Side-chain changes in an antibody Fv against a molybdopterin synthase sulfur carrier subunit

The starting design is an antibody Fv of 232 residues, and it has no well-defined modelled position on its target, the molybdopterin synthase sulfur carrier subunit from Caldisericota. All structures and binding effects described here are computed, and none is measured.

Target sequence: MKLKVYGLFREKSGIEEVELAGANFLEILENLIKKAPMLKSDVFDENIKLKENVYLLNGRNINLLEGIETQVKDGDTITVFPIITGG

Starting design: VH: QVQLVQSGAEVKKPGASVKVSCKASGYSVDNHLDHWVRQAPGQGLEWMGRISELFDETKYAPRLQDRVTMTRDTSTSTVYMELSSLRSEDTAVYYCARLYRATRPQKHYWGQGTTVTVSS VL: DVVMTQSPLSLPVTLGQPASISCKSSQSLVDSMGATELNWFQQRPGQSPRRLIYEASNRASGVPDRFSGSGSGTDFTLKISRVEAEDVGVYYCMQDVELPDTFGQGTRLEIK

Predicted structure:
């Protein structure tokens, strides 16, 4: 699967786009973190809860799908970037 | 489904060490916490510590931190708890538990328990 | 350490009637992300514990809807709307907001 990284995550990791393996969104994120360990604490907190960021499968937020267990297939595009809150 | 299978019962003398294993099968993702909890005969539950696969990090109960070591072997999906300088009050059933917090609902699995008896 | 205090410690209940278990913490269980980190566990005779409730009010997978959790801050309640014979066991609350994780003393539920 192709994974695209934007915003501060791109700045911190130096990754714009990467090919990653995985059957679901959780596995893709774990493999991203193996390639870019500096993003660990941006994606998961120390209690292994998923932090609020923007996680898209083919442009759709995974919250509208099956969340982190959302299935992925070859040819899918995954997008990850920080949530920006007002204020 | 995850199954957690622990090593067999052990009888130890005071001052010895015990190492309990907990092997996971099934659900194969790395973002989980593995806890160890013990229960002395007729008593409640006492948390001993946890190990994070994702962060490669351990946290121990302060009362036990000088005597407990938790390790993992990712190639065999096994976690270990070693307790040294055993005392009679360490006689308990030792449980491993695996917690997945990233999913909704959260998933939490327990091993069958390992009886450790410390007798003089 | 966060002290978790359960009441009652012994709870005889008539089959089919409701049951309620209280748990009070010595400090707030709200974590830095706003979640209330209060768990309820059930331990049937001779078995490993299992989690019934996480984050104060969410039922774990496979837990019947007759179990419900409520409360906030420092006061929490586990309710069983209609007690069944399989509900016999010891119930523990547990916090995992601050190390070390700590359990209540346990509440023994029995059918009278």
């Amino acid at each position: 699967m192709k994974l695209k990284v934007y915003g501060l995550f791109r700045e911190k990791s130096g990754i714009e786009e990467v090919e990653l393996a995985g059957a679901n969104f959780l596995e893709i994120l774990e493999n991203l973190i193996k390639k870019a360990p500096m993003l660990k604490s941006d994606v998961f907190d120390e209690n292994i809860k998923l932090k609020e960021n923007v996680y898209l499968l083919n442009g759709r937020n995974i919250n509208l799908l099956e969340g982190i267990e959302t299935q992925v297939k070859d040819g899918d595009t995954i997008t990850v970037f920080p949530i920006i809150t007002g204020g | 489904q995850v199954q957690l299978v622990q090593s067999g019962a052990e009888v130890k003398k005071p001052g010895a060490s015990v190492k309990v294993s907990c092997k996971a099968s099934g659900y194969s993702v790395d973002n989980h916490l593995d806890h160890w909890v013990r229960q002395a005969p007729g008593q409640g539950l006492e948390w001993m510590g946890r190990i994070s696969e994702l962060f490669d990090e351990t946290k121990y109960a302060p009362r036990l931190q000088d005597r407990v070591t938790m390790t993992r072997d990712t190639s065999t999906s096994t976690v270990y708890m070693e307790l040294s300088s055993l005392r009679s009050e360490d006689t308990a059933v030792y449980y491993c538990a695996r917690l997945y917090r990233a999913t909704r609902p959260q998933k939490h699995y327990w091993g069958q328990g390992t009886t450790v008896t410390v007798s003089s | 350490d966060v002290v978790m205090t359960q009441s009652p410690l012994s709870l005889p209940v008539t089959l089919g009637q409701p049951a309620s278990i209280s748990c009070k913490s010595s400090q707030s269980l709200v974590d830095s992300m706003g979640a209330t980190e209060l768990n309820w566990f059930q331990q049937r005779p001779g078995q490993s514990p299992r989690r019934l409730i996480y984050e104060a009010s969410n039922r774990a997978s496979g837990v019947p809807d007759r179990f419900s959790g409520s409360g906030s801050g420092t006061d929490f309640t586990l309710k069983i709307s209609r007690v069944e014979a399989e509900d016999v066991g010891v119930y523990y609350c547990m916090q995992d907001v601050e190390l070390p994780d700590t359990f209540g003393q346990g509440t023994r539920l029995e059918i009278k």

Binder residues are labelled heavy or light, and numbering runs sequentially along each chain. Each step is made from, and compared with, the best design so far, called the reference.

1. The binder is changed by heavy A102I, and no net effect on binding is predicted. The isoleucine, in CDR-H3, lies against target Leu26, Phe44 and Lys49. These offer plausible nonpolar surfaces for a larger hydrophobic side chain, but the contacts bring no evident advantage over alanine. The starting design remains the reference.

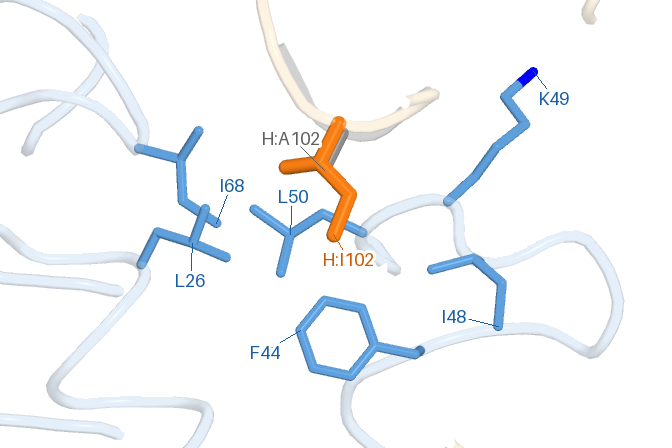
Heavy A102I near target Leu26, Phe44 and Lys49, with the old side chain in gray, the new one in orange and target residues in blue. Only one of the repeated predictions is pictured each time, with dashes for its possible hydrogen bonds; some don't hold up in repeat predictions, and the text doesn't count them.

2. If heavy V29Y + A102Y is introduced, the predicted verdict for binding is no change. Heavy Tyr29, in CDR-H1, only grazes target Leu26, Glu27 and Glu30. Heavy Tyr102 rests on target Leu26 and Ile68 and hydrogen bonds to the backbone of Leu50. Added bulk again brings no net benefit, and neither change is kept.

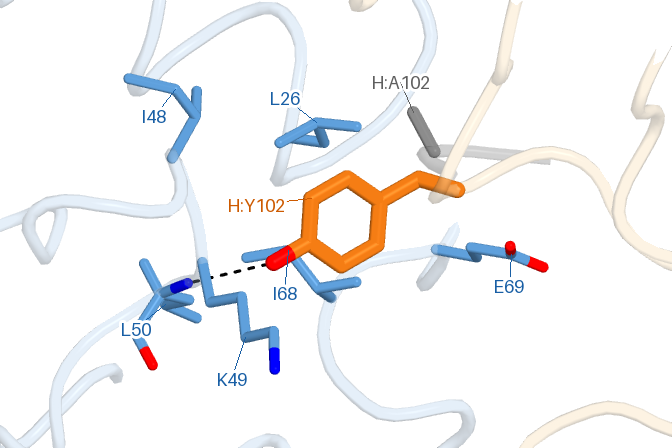
Heavy A102Y near target Leu26, Leu50 and Ile68, with the old binder laid onto the new pose.

3. Introduce heavy N31D + R101F and the result is a decline in predicted binding. The pair adds a negative charge to CDR-H1 and removes a positive one from CDR-H3. Neither this variant nor the reference can be placed reliably on the target, so contacts cannot explain the decline. Both changes are dropped.

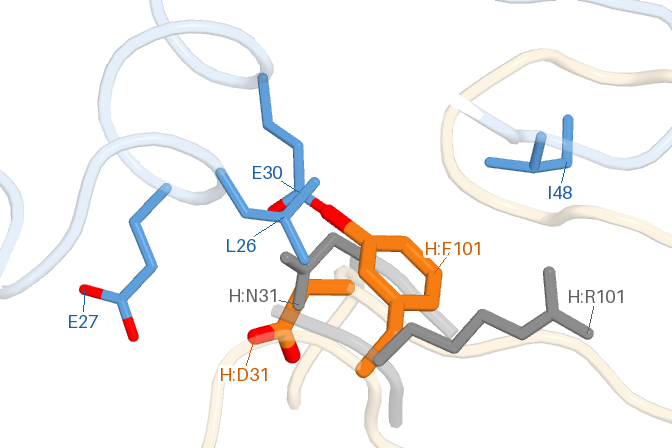
Heavy N31D + R101F with target Leu26, Glu27, Glu30 and Ile48, the old binder superimposed on the new pose.

4. The binder is changed by heavy Y27H + F55Q, and what follows is predicted impairment. A smaller ring replaces tyrosine in CDR-H1, and a polar amide replaces phenylalanine in CDR-H2. The binding position is still uncertain, and the loss cannot be assigned to either change. The reference stands.

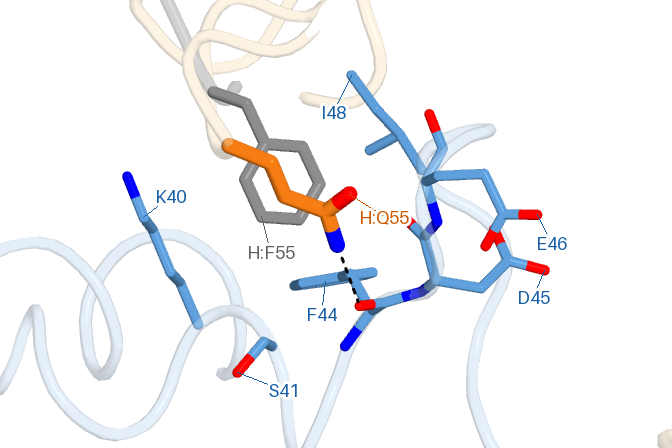
Heavy F55Q beside target Lys40, Ser41, Phe44, Asp45, Glu46 and Ile48.

5. If heavy Y27R + L54G is introduced, binding is expected to stay about the same. CDR-H1 gains a charge and CDR-H2 loses a hydrophobic side chain. With no settled interface before or after, the tie says little about what either position could contribute to one. The pair is not retained.

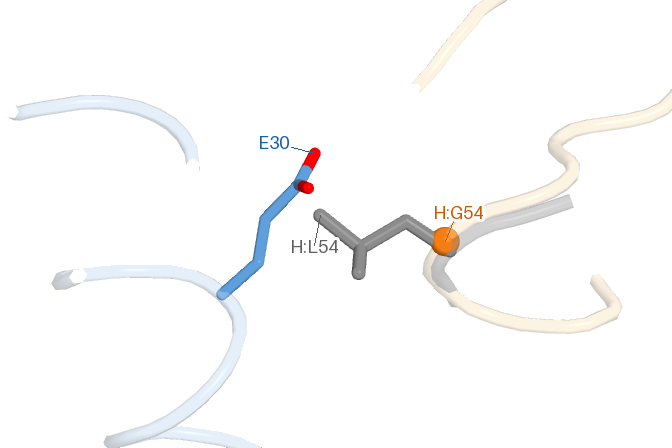
Heavy L54G and target Glu30, with the old binder overlaid on the new pose.

6. Introduce heavy N31L + light A35D and the result is a large improvement in predicted binding. The Fv now takes up a defined position. Heavy Leu31, replacing a polar asparagine in CDR-H1, nestles against target Leu26, Glu30 and Phe44. Light Asp35, replacing alanine in CDR-L1, forms a salt bridge with target Lys49. One change thus covers nonpolar surface while the other complements a charge, and their contributions cannot be separated. Both pass into the new reference.

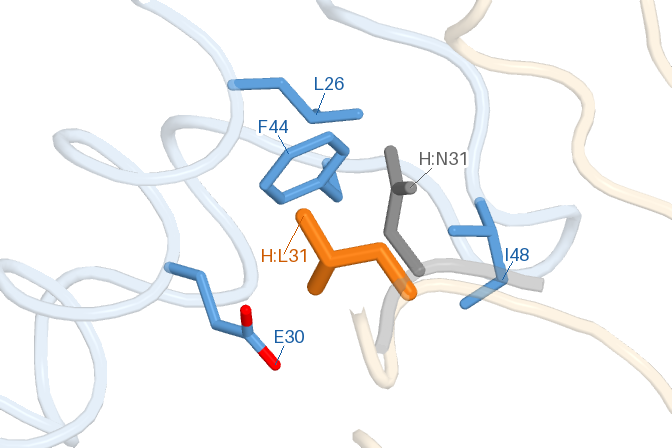
Heavy N31L among target Leu26, Glu30, Phe44 and Ile48.

7. The binder is changed by heavy Y27A + L54Q, and severe impairment is predicted. Heavy Tyr27 only brushes target Leu26 and Glu69, and alanine makes no lasting contact. Heavy Leu54 fits against target Lys40, Phe44 and Ile48; glutamine keeps the backbone hydrogen bond to Lys40 but gives up that packing. Light Met33 also loses contact with target Asp45 and Lys49. The lost leucine packing is a likely cause, although the tyrosine could also be supporting its own loop. The pair is discarded.

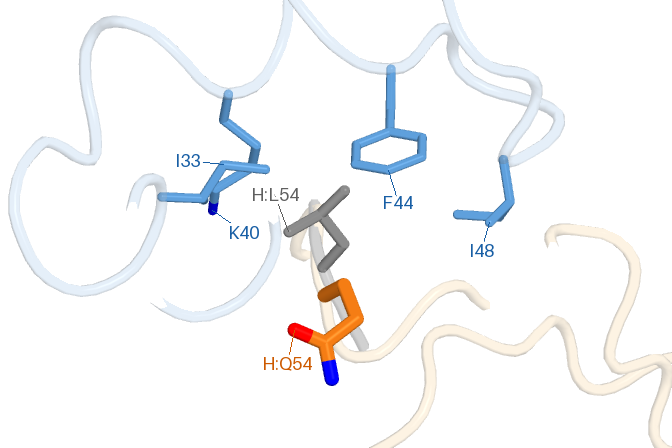
Heavy L54Q with target Ile33, Lys40, Phe44 and Ile48.

8. If heavy V29S is introduced, the predicted verdict is improvement. Valine leans on target Leu26, whereas the serine hydrogen bonds to Glu30 in a target helix. A close approach between the like charges of heavy Asp30 and target Glu30 disappears, as does a salt bridge from light Glu55 to target Lys49. The new hydrogen bond and eased repulsion appear to outweigh the losses. This variant becomes the reference.

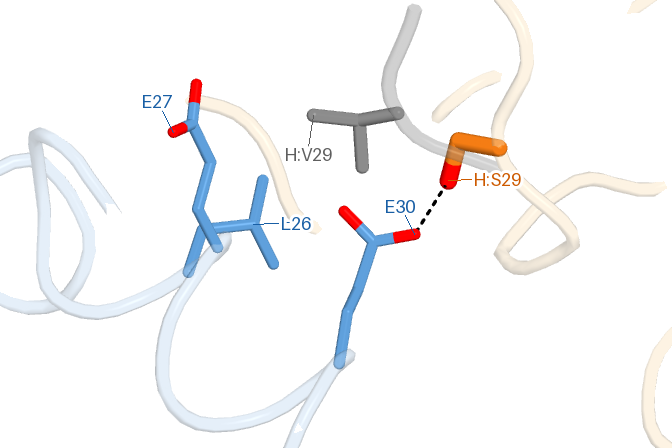
Heavy V29S beside target Leu26, Glu27 and Glu30.

9. Introduce heavy D30I and predicted binding improves. The aspartate makes only glancing contact with target Glu30, itself an acid. Isoleucine lies along target Glu30 and Lys34, and its backbone hydrogen bonds to Glu30. Charged side chains have nonpolar stems, and a hydrophobic neighbor can cover these without bringing a conflicting charge, which probably explains the gain. Heavy Ile30 joins the reference.

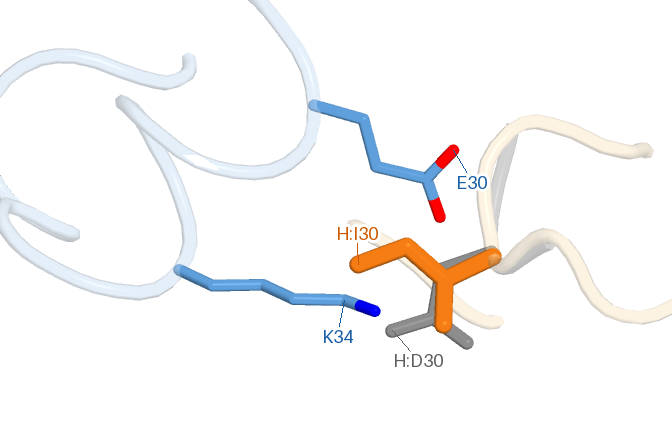
Heavy D30I next to target Glu30 and Lys34.

10. The binder is changed by heavy L54Y, and what follows is weaker predicted binding. Tyrosine preserves the leucine's contacts with target Ile33, Lys40, Phe44 and Ile48 and adds a hydrogen bond to the Lys40 backbone. However, heavy Ile30 loses its packing against target Lys34, and heavy Phe55 loses its packing against target Phe44. The larger ring seems to fit at its neighbors' expense, so leucine stays.

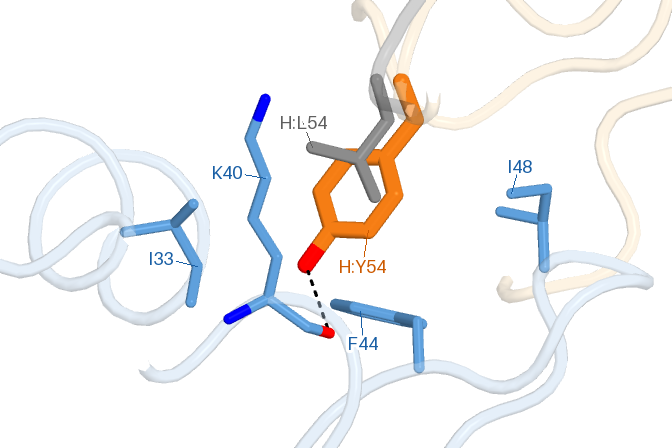
Heavy L54Y among target Ile33, Lys40, Phe44 and Ile48.

11. If heavy F55H is introduced, the computed verdict is no change. Phenylalanine spreads across target Lys40, Ser41, Phe44, Asp45, Glu46 and Ile48, where a helix gives way to a loop. Histidine gives up the packing against Phe44 and Ile48, keeps the rest, and hydrogen bonds to the target backbone at Phe44 and Asp45. This looks like an even exchange between two flat rings. The reference keeps phenylalanine.

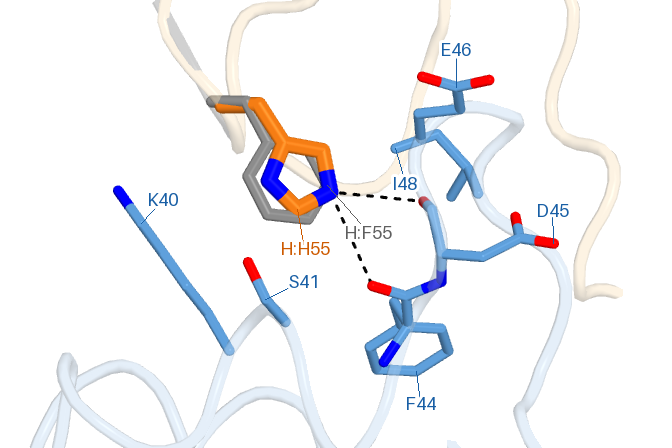
Heavy F55H with target Lys40, Ser41, Phe44, Asp45, Glu46 and Ile48.

12. Introduce heavy S52R and the result is a steep decline in predicted binding. The small CDR-H2 serine scarcely reaches target Ile48, while arginine lies against target Glu46 and hydrogen bonds to its backbone. Heavy Arg50, however, loses its hydrogen bonds to that backbone and to target Asn47, heavy Leu33 parts from Asn47, and heavy Arg101 comes near the like charge of target Lys49. Despite some new contacts with target Ile48, the long side chain apparently disrupts an existing network. Serine is retained.

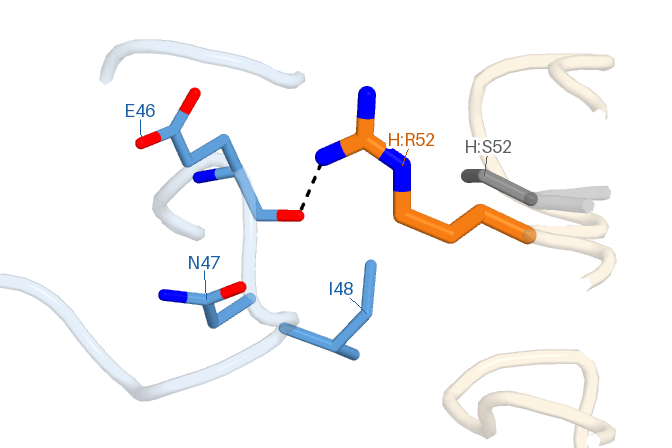
Heavy S52R beside target Glu46, Asn47 and Ile48.

13. The binder is changed by heavy H32N, with no net effect predicted. Histidine and asparagine alike make only marginal contact with target Ile48 from this CDR-H1 position. Heavy Leu31 gains packing against target Ile48, while heavy Leu54 loses it against target Ile33. The position seems peripheral to the interface, and the reference is unchanged.

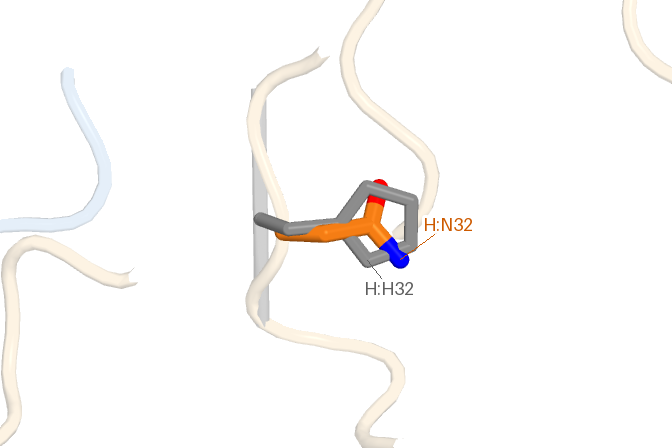
Heavy H32N, with no target residue close enough to be drawn.

14. If light M33D is introduced, predicted binding holds about level. The CDR-L1 methionine rests on target Asp45, Lys49 and Lys51. Aspartate exchanges this packing for a salt bridge to Lys49, but it also sits near the negative Asp45. On a surface of mixed charge, the gain and the costs plausibly cancel. Methionine stays.

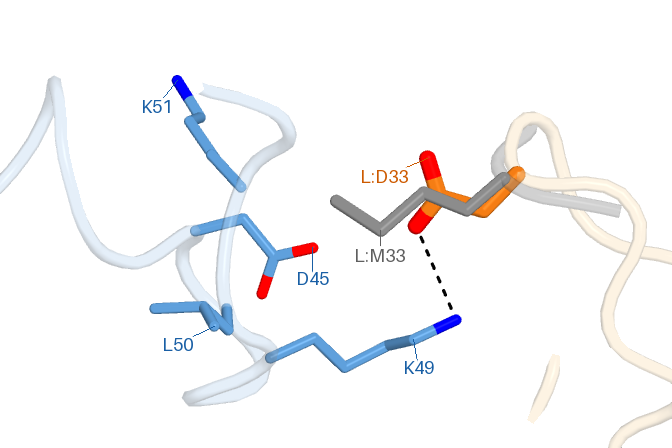
Light M33D near target Asp45, Lys49, Leu50 and Lys51.

15. Introduce heavy R50I + F55N and predicted binding falls sharply. Heavy Arg50, in CDR-H2, hydrogen bonds to target Asn47 and the Glu46 backbone, whereas isoleucine finds no stable partner. Heavy Asn55 bonds to that backbone but lacks the broad packing of phenylalanine. Heavy Ile30 and Leu54 also lose some packing, although light Glu55 regains its salt bridge to target Lys49. Either change could account for much of the loss, and neither is kept.

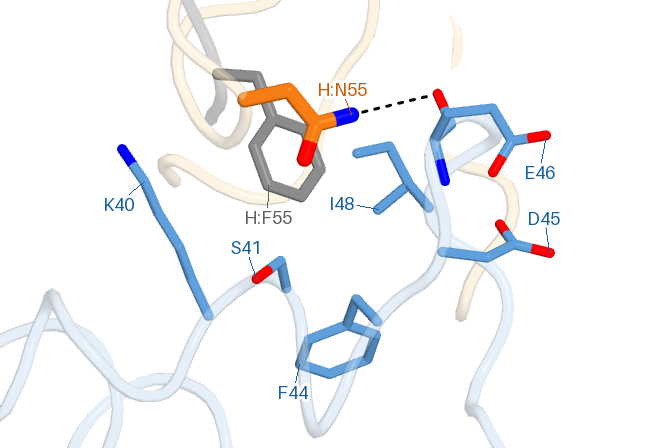
Heavy F55N among target Lys40, Ser41, Phe44, Asp45, Glu46 and Ile48.

16. The binder is changed by heavy L99D + light M33D, and the prediction is no net effect. Heavy position 99, in CDR-H3, has no persistent target contact as either leucine or aspartate. Light Asp33 again loses the methionine's packing and lies near target Asp45, but here the added salt bridge to target Lys49 comes from light Glu55. Heavy Arg101 loses its hydrogen bond to the backbone of target Asn47. The contacts do not fully explain the tie, and the reference stands.

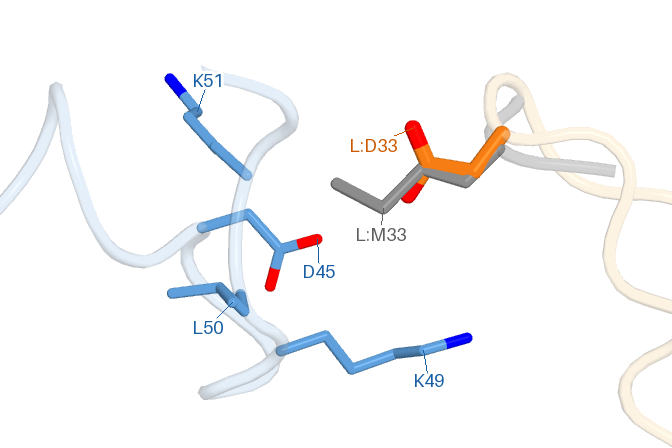
Light M33D with target Asp45, Lys49, Leu50 and Lys51.

17. If heavy F55K is introduced, the predicted verdict is severe impairment. Lysine hydrogen bonds to target Ser41 and the backbone of Phe44 and Asp45, but of the ring's packing it preserves only that with Ile48. Heavy Ile30 and Leu54 lose packing against target Lys34 and Lys40, respectively, and heavy Arg104 approaches the like charge of target Lys49. Histidine bonds to the same backbone positions without penalty in step 11, which suggests that a flat ring matters more here than hydrogen bonds do. The change is discarded.

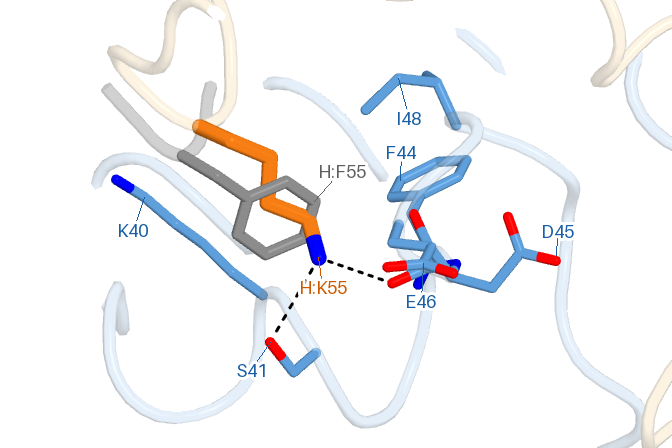
Heavy F55K beside target Lys40, Ser41, Phe44, Asp45, Glu46 and Ile48.

The best design overall is the reference established in step 9, carrying heavy V29S + D30I + N31L and light A35D. Its predicted binding is far better than that of the starting design, and its interface is modelled with confidence.

Final design: VH: QVQLVQSGAEVKKPGASVKVSCKASGYSSILHLDHWVRQAPGQGLEWMGRISELFDETKYAPRLQDRVTMTRDTSTSTVYMELSSLRSEDTAVYYCARLYRATRPQKHYWGQGTTVTVSS VL: DVVMTQSPLSLPVTLGQPASISCKSSQSLVDSMGDTELNWFQQRPGQSPRRLIYEASNRASGVPDRFSGSGSGTDFTLKISRVEAEDVGVYYCMQDVELPDTFGQGTRLEIK

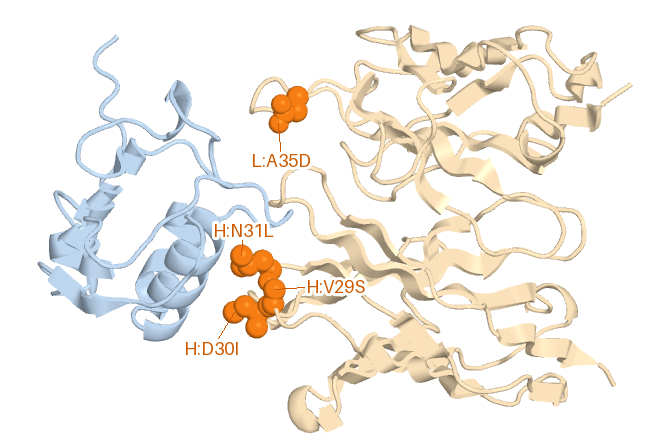
The whole final complex, with the target in pale blue, the binder in pale orange and the side chains that differ from the start as orange spheres.

Against this target, the predictions favor nonpolar coverage of the surface around Leu26, Phe44 and Ile48. Leucine supplies it at heavy positions 31 and 54, together with an aromatic ring at heavy position 55, where phenylalanine and histidine serve about equally. Along the target helix bearing Glu30 and Lys34, they favor a small hydrogen-bonding residue at heavy position 29 and a hydrophobic one in place of an acid at heavy position 30.

The target loop is met largely by polar partners. Heavy Arg50 and Arg101 hydrogen bond to the target Glu46–Asn47 segment, heavy Lys59 pairs with target Glu46, and light Asp31, Asp35 and Glu37 form salt bridges with target Lys49. Heavy positions 32 and 99 and light position 33 tolerate the replacements tried, without gain.

The predictions disfavor a long, charged side chain in place of heavy Ser52, a bulky tyrosine at heavy position 54, and a flexible polar or charged residue in place of the ring at heavy position 55. An added hydrogen bond is unlikely to help when it costs the packing or bonds of neighboring residues.